Designing a nanobody against mycothiol maleylpyruvate isomerase

The target is MDMPI, a mycothiol maleylpyruvate isomerase from Pseudonocardiaceae, or possibly one domain of it.

Target sequence: MRAGEAPREWERLLEWWEQQRAALRAVFDRGPGAPTRLPFSSYPPVVASWARRQAHEAAIHRVDAELALGVETVTFDPAFAADGIDELLMLLVHRRSGWSEFSADGTVLVHAEDAGRLWSVRLAPGSAPQLAEEPFEPDVTIEGSADAVYRAVWRRPSEAKITGEVALLEPLAAP

Starting nanobody, numbered sequentially along the chain: EVQLVESGGGLVQAGGSLRLSCVASGIILDSHLIAWYRQPPGNERDWVATILGKSAQQADSVKGRFTVSRDNAKNTLYLQMNSLEPEDTATYYCWDRKNKIWGQGTLVTVSS

Modelled complex:
């Protein structure tokens, strides 16, 4: 940022940031079950869906900012991290189109140990990923703390243990 | 040799409780995904519950009534079944995903 333009840049950034905070607050003041017109077809059309989406975007971008600054990144609470894993696998991934071009065939186990959460995902050629309660024999496993697994499914540096056919994880990347 | 042996089945009246055991030999249960399945008479095998480490899941049909737990010292998995209903009548199996092995099964009969 050039010194002669920094005050104007900062003022515009602060104004923009305040506008985003105000817009977010107005949405939340309507209540979590209030209807909304979301651009995300895989999500329920309620305020809670928008809030959930924004919370996890903000969390991941915070990690990106911390990494760019070279500082210690935040450690997310297990319940929050597990919700982020669930939001990605259940809803966000399904915003991707073009599943007919995908050839991945296999099973994925995602385990957030300290949150007590498991996700079993079946990948079939030409189909979107399918979540099930029933365990499948995994071709690839992602496991660790909820924080570590959350970072891993978002393709950020992580302590999570990934074993098996890592290439099968491509369909589960955030769009 | 890796083996899973179920026990604790029997006849019980509706509303009653049973505790099933799955004793493992040749493996250490703590690191394995182990699941309970059941096969009602004349039907296919249905998933009931899963345990991996401290994480557990139950099928919706048994949620709130069945609880899975593990005793690592005894290398034993348990299925506590409460508020039993006639539709819970089945042969119950434990399954080790890593080794792809089943136990022999234990029959649970729930009478009305």
């Amino acid at each position: 940022m050039r010194a002669g333009e920094a005050p104007r840049e900062w003022e515009r950034l602060l104004e923009w940031w305040e506008q985003q905070r105000a817009a977010l607050r107005a949405v939340f003041d309507r209540g979590p079950g209030a209807p909304t017109r979301l651009p995300f077809s895989s999500y329920p059309p309620v305020v809670a869906s928008w809030a959930r989406r924004q919370a996890h975007e903000a969390a991941i971008h915070r990690v990106d900012a911390e990494l760019a600054l070279g500082v210690e990144t935040v450690t997310f609470d297990p319940a929050f991290a597990a919700d982020g894993i669930d939001e990605l696998l259940m809803l966000l991934v399904h915003r991707r189109s073009g599943w007919s071009e995908f050839s991945a065939d296999g099973t994925v186990l995602v385990h957030a140990e300290d949150a007590g959460r498991l996700w079993s995902v079946r990948l079939a050629p030409g189909s979107a990923p399918q979540l099930a309660e029933e365990p499948f024999e995994p071709d690839v496993t992602i496991e660790g703390s909820a924080d570590a697994v959350y970072r891993a499914v978002w393709r950020r540096p992580s302590e999570a243990k990934i074993t098996g056919e890592v290439a099968l994880l491509e369909p589960l990347a955030a769009p | 040799e890796v083996q899973l042996v179920e026990s604790g089945g029997g006849l019980v009246q509706a509303g009653g409780s049973l505790r099933l055991s799955c004793v493992a030999s040749g493996i250490i249960l703590d690191s394995h995904l182990i699941a309970w399945y059941r096969q009602p008479p004349g039907n296919e095998r249905d998933w009931v519950a899963t345990i991996l480490g401290k994480s557990a899941q139950q099928a919706d049909s048994v949620k709130g009534r069945f609880t899975v737990s593990r005793d690592n010292a005894k290398n034993t998995l348990y299925l506590q079944m409460n508020s039993l209903e006639p539709e819970d009548t089945a042969t119950y199996y434990c399954w080790d995903r890593k080794n792809k092995i089943w136990g022999q099964g234990t029959l649970v009969t729930v009478s009305s």

All structures and effects here are computed rather than measured, with each outcome drawn from a comparison of predicted interfaces.

1. Problem: What happens when the nanobody's CDR2 changes from L to Q at position 52? In the starting design, L52 rests against the target's H111 and L118. Solution: Predicted affinity decreases sharply, and the starting design remains the current lead. The variant has no reliable modelled pose, so its contacts cannot be read. A likely reason is that leucine's shape and hydrophobic surface suit this patch, while glutamine brings a polar amide that needs hydrogen-bond partners.

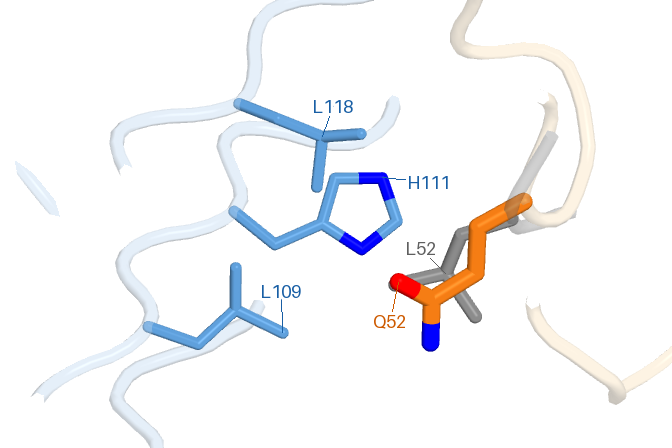
L to Q at position 52 near target L109, H111 and L118, with the old side chain in gray, the new one in orange and target residues in blue. Only one of the repeated predictions is pictured each time, with dashes for its possible hydrogen bonds; the description keeps to bonds found in a majority of the models.

2. Problem: How does the nanobody respond to R to A at position 97, in CDR3? R97 hydrogen-bonds to the backbone of the target's F136 and lies along F136, E137 and P138. Solution: The modelled interface improves greatly, and this variant becomes the current lead. A97 only grazes F136 and E137, so the contacts do not explain the gain. Perhaps fitting a long, charged side chain against this loop costs more than its hydrogen bond returns, and alanine lets the surrounding residues settle.

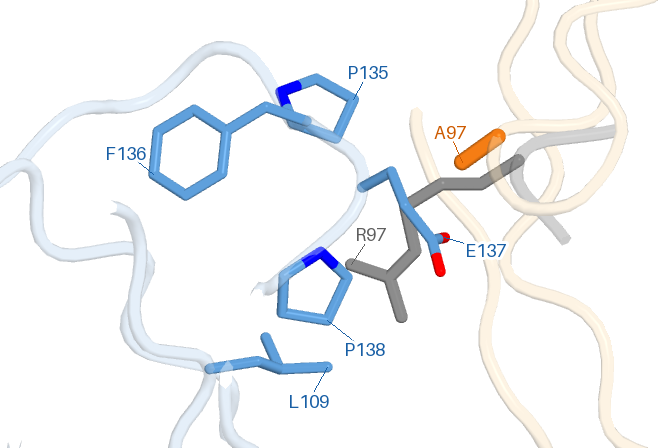
R to A at position 97, shown with target L109 and P135 through P138.

3. Problem: What comes of K to R at position 100, also in CDR3? K100 forms a salt bridge with the target's E137 in the starting design, but only brushes it in the current lead. Solution: Predicted affinity is essentially unchanged, and the lead keeps K100. Arginine retains the positive charge but makes no lasting contact with the target. The position now seems too peripheral for the choice between these basic residues to matter.

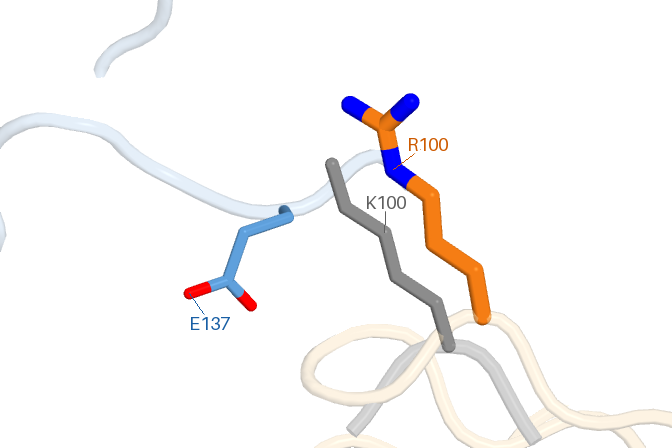
K to R at position 100, shown with target E137.

4. Problem: What is the effect of Q to F at position 57, in CDR2? Q57 lies against the target's L118 and hydrogen-bonds to its backbone. Solution: The mutation is disfavored by the calculation and is dropped. F57 spreads over target G116, R117 and L118, but its ring cannot make the hydrogen bond. Nearby, the nanobody's L52 loses touch with L118, and its S55 with G116. Farther off, its D60 gains a backbone hydrogen bond with target E133, and its W95 meets target E137. These additions apparently do not make up for the lost bond and the disturbed CDR2 packing.

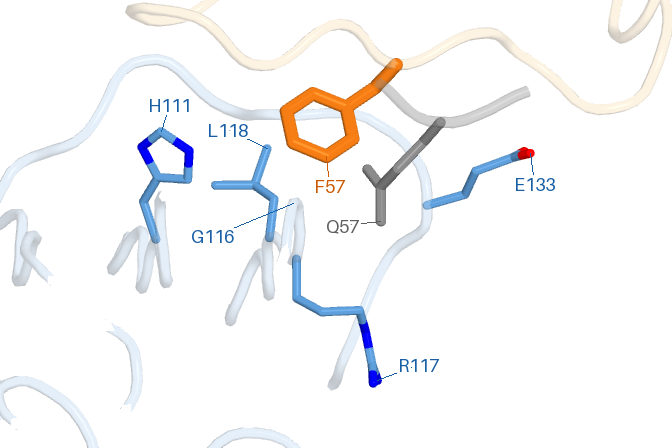
Q to F at position 57, shown with target H111, G116, R117, L118 and E133.

5. Problem: How does A to I at position 35, in CDR1, affect the complex? A35 sits just within reach of the target's P135. Solution: This variant underperforms in silico, so A35 stays. I35 does press against P135, but the nanobody's L33 loses its own contact with that proline. Space here is probably tight, so a larger side chain gains its contact at a neighbor's expense.

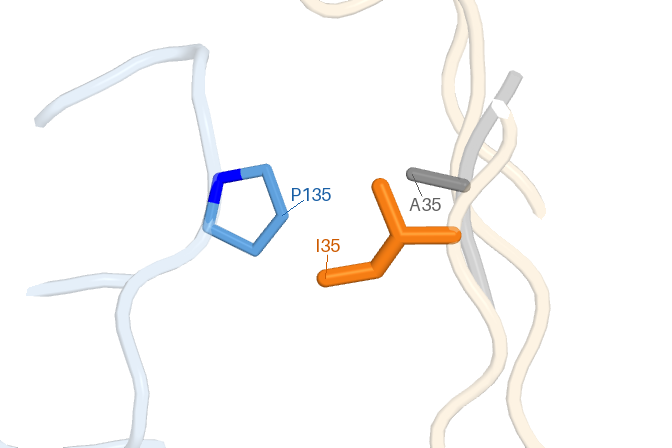
A to I at position 35, shown with target P135.

6. Problem: What follows from S to R at position 55, in CDR2? S55 hydrogen-bonds to the target's H111 and nestles among H111, G116 and L118. Solution: The mutation is predicted to diminish binding severely, and the current lead stands. No dependable pose emerges for the variant. Arginine removes the hydroxyl and puts a long, charged chain into a snug site, so crowding and the loss of the bond to H111 are both plausible causes.

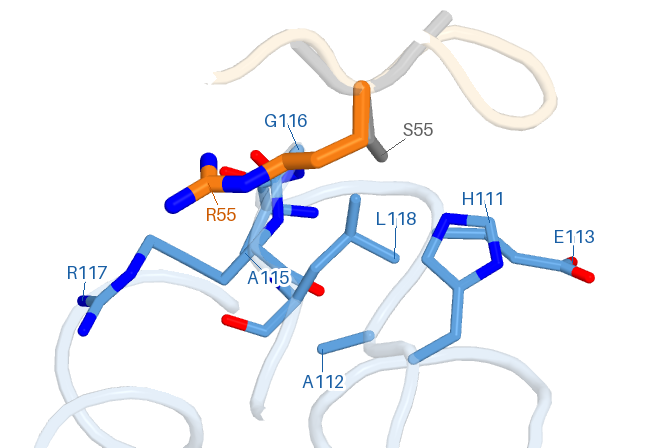
S to R at position 55, with the variant laid onto the earlier design's pose near target H111, E113, G116, R117 and L118.

7. Problem: What does W to Y at position 95, in CDR3, do? In the current lead, W95 leans on the target's P135 and F136. Solution: The modelled interface deteriorates, and tryptophan is retained. Y95 holds no consistent contact with the target. Aromatic faces pair well with proline rings, but tyrosine's single ring probably lacks the breadth that lets tryptophan reach this loop.

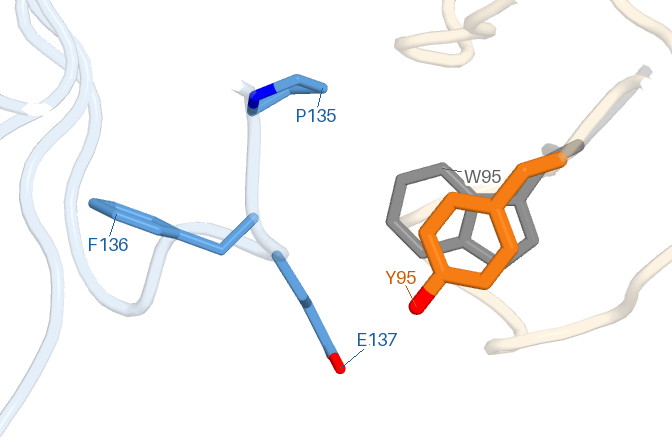
W to Y at position 95, shown with target P135, F136 and E137.

8. Problem: How does the design fare with L to I at position 33, in CDR1? In the current lead, L33 touches the target's L109 and P135. Solution: Predicted affinity increases, and the variant takes over as the current lead, carrying I33 alongside A97. Isoleucine keeps P135 and exchanges L109 for P138. The two side chains are equal in size and similarly hydrophobic, which points to shape. Branching closer to the backbone may place isoleucine better against the loop's prolines.

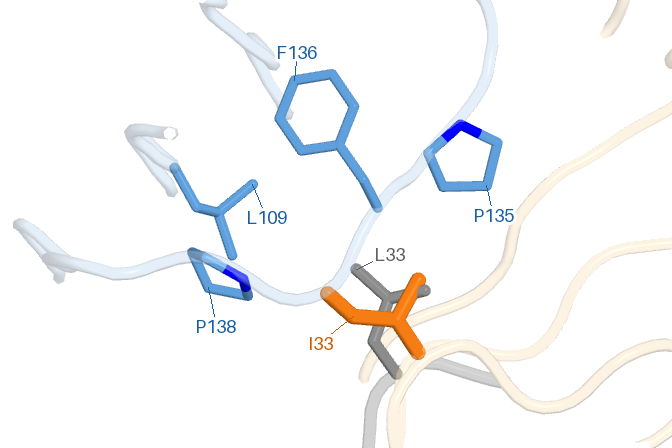
L to I at position 33, shown with target L109, P135, F136 and P138.

9. Problem: What about I to M at position 33? The nanobody's I33 spans the target's P135 and P138. Solution: The calculation disfavors methionine, so I33 remains. M33 reaches P135 but not P138, and the nanobody's K98 also slips away from target E137. Since both leucine and methionine miss P138 and trail isoleucine, the compact, beta-branched shape seems to matter more than hydrophobicity alone.

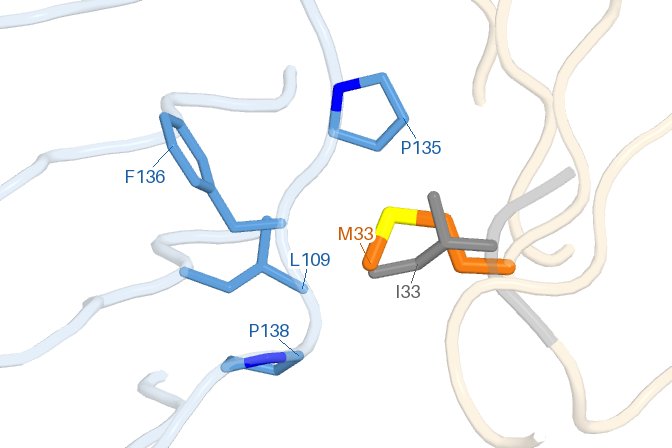
I to M at position 33, shown with target L109, P135, F136 and P138.

10. Problem: What is the result of K to P at position 98, in CDR3? K98 runs alongside the target's E137. Solution: Predicted affinity decreases, and the current lead keeps its lysine. P98 still touches E137, and the nanobody's A97 now does too, so the contacts give no clear explanation. Proline may constrain CDR3 awkwardly, and it also removes a positive charge beside an acidic stretch of the target.

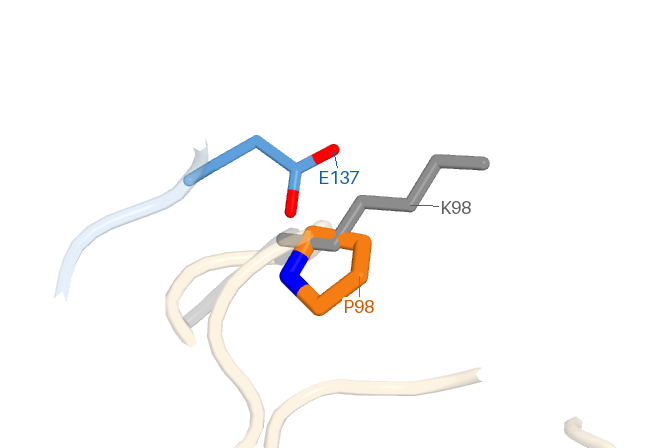
K to P at position 98, shown with target E137.

11. Problem: How does A to Q at position 56, in CDR2, play out? A56 makes only glancing contact with the target's G116. Solution: The variant performs about as well as the current lead in silico and is not adopted. Q56 likewise just skims G116. The side chain probably points mostly toward solvent, where extra length and polarity have little effect.

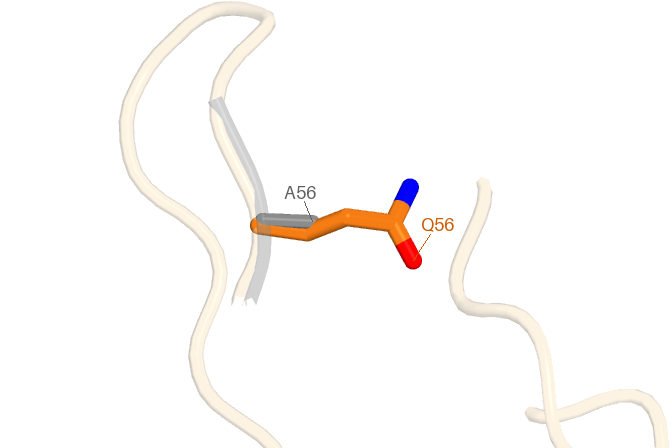
A to Q at position 56, with no target residue close enough to be drawn.

12. Problem: What happens with S to T at position 55? The nanobody's S55 still hydrogen-bonds to the target's H111 and sits against H111, G116 and L118. Solution: Threonine is predicted to boost binding, and the new current lead carries T55 together with I33 and A97. T55 preserves the hydrogen bond and serine's other contacts while also reaching target R117. Elsewhere, the nanobody's A97 settles against target E137. Taken with the arginine variant, this suggests a site that needs a small hydroxyl-bearing residue but has room for an extra methyl group.

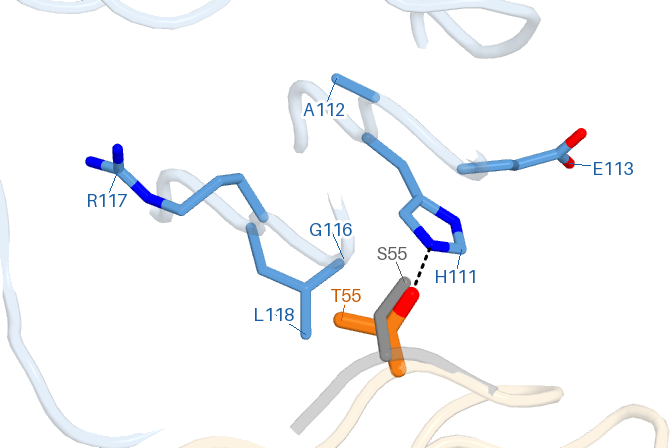
S to T at position 55, shown with target H111, E113, G116, R117 and L118.

13. Problem: What is the consequence of G to Y at position 53, in CDR2? G53 has no persistent contact with the target. Solution: The modelled interface holds roughly level, and the lead keeps glycine. Despite its size, Y53 merely brushes target H111. There appears to be open space here, enough to accept a ring without giving it much to grip.

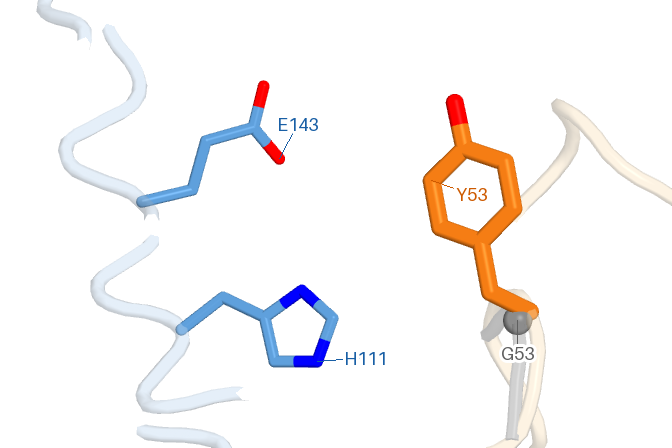
G to Y at position 53, shown with target H111 and E143.

14. Problem: How does the complex respond to A to E at position 35? In the current lead, the nanobody's A35 is tucked against the target's P135. Solution: The calculation strongly disfavors this mutation, and A35 is kept. The variant cannot be placed on the target with confidence. Isoleucine already suggests limited room here, and glutamate would also bury a negative charge against a nonpolar proline in an acidic loop, which may account for the larger penalty.

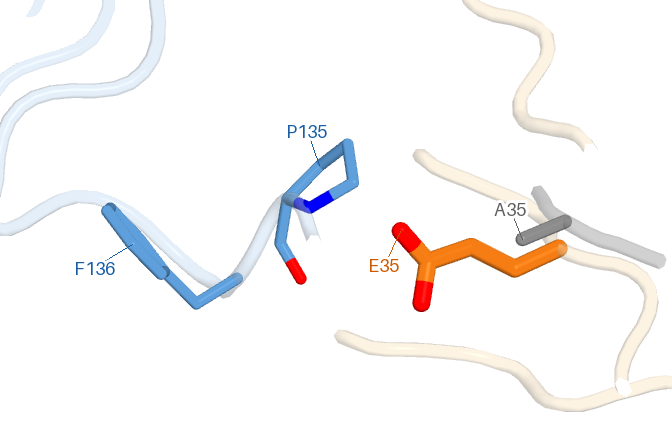
A to E at position 35, shown with target P135 and F136.

15. Problem: What comes of L to I at position 52? The nanobody's L52 bridges the target's H111 and L118. Solution: This variant underperforms the current lead in silico, so leucine stays. I52 holds on to L118 but loses H111. Staying hydrophobic seems to cost less than switching to glutamine, yet covering both residues apparently takes leucine's branching farther from the backbone. The same swap is favored at position 33, so the choice between these isomers depends on the local surface.

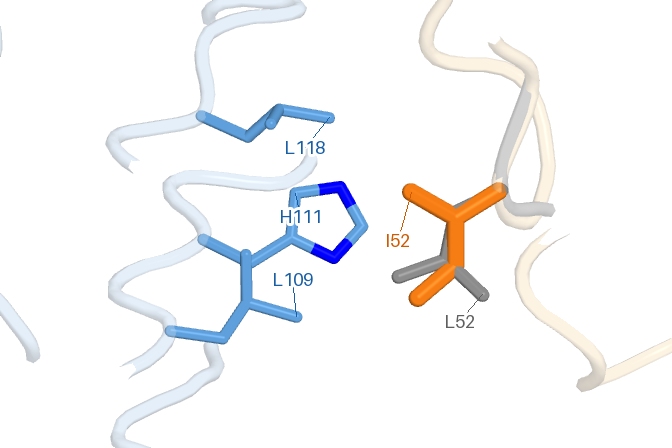
L to I at position 52, shown with target L109, H111 and L118.

The best design overall combines R to A at position 97, L to I at position 33 and S to T at position 55. Its interface is predicted with confidence, and it far outperforms the starting nanobody in silico.

Final sequence: EVQLVESGGGLVQAGGSLRLSCVASGIILDSHIIAWYRQPPGNERDWVATILGKTAQQADSVKGRFTVSRDNAKNTLYLQMNSLEPEDTATYYCWDAKNKIWGQGTLVTVSS

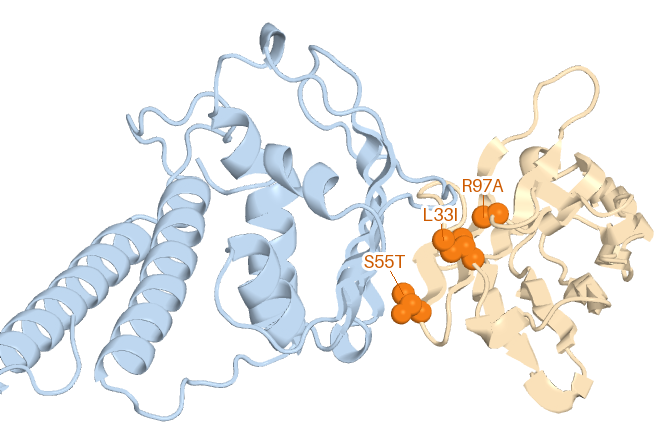
The final complex, with the target in pale blue, the nanobody in pale orange and the side chains that differ from the start as orange spheres.

The predictions favor a binder that fits closely against two patches of this target. On the strands bearing target H111 and G116 to L118, the nanobody's CDR2 does best with leucine at 52, threonine at 55 to hydrogen-bond with H111, and glutamine at 57 to bond with the backbone of L118.

On the target loop from E133 to P138, the calculation favors nonpolar nanobody side chains of the right size around P135: beta-branched isoleucine at 33, small alanine at 35 and broad tryptophan at 95. Beside target E137, it prefers the nanobody's alanine at 97 and lysine at 98. The nanobody's Y37 hydrogen-bonds to target E134, and its W47 and T50 also meet P135, though these positions are untested. So is its D60, which sits near the like-charged target E133.

The predictions argue most strongly against glutamate at nanobody position 35, glutamine at 52 and arginine at 55 or 97. They also disfavor extra bulk at 35, a ring that replaces the hydrogen bond at 57, and proline at 98. The mutations tried at 53, 56 and 100, on the fringe of the interface, leave predicted binding about the same.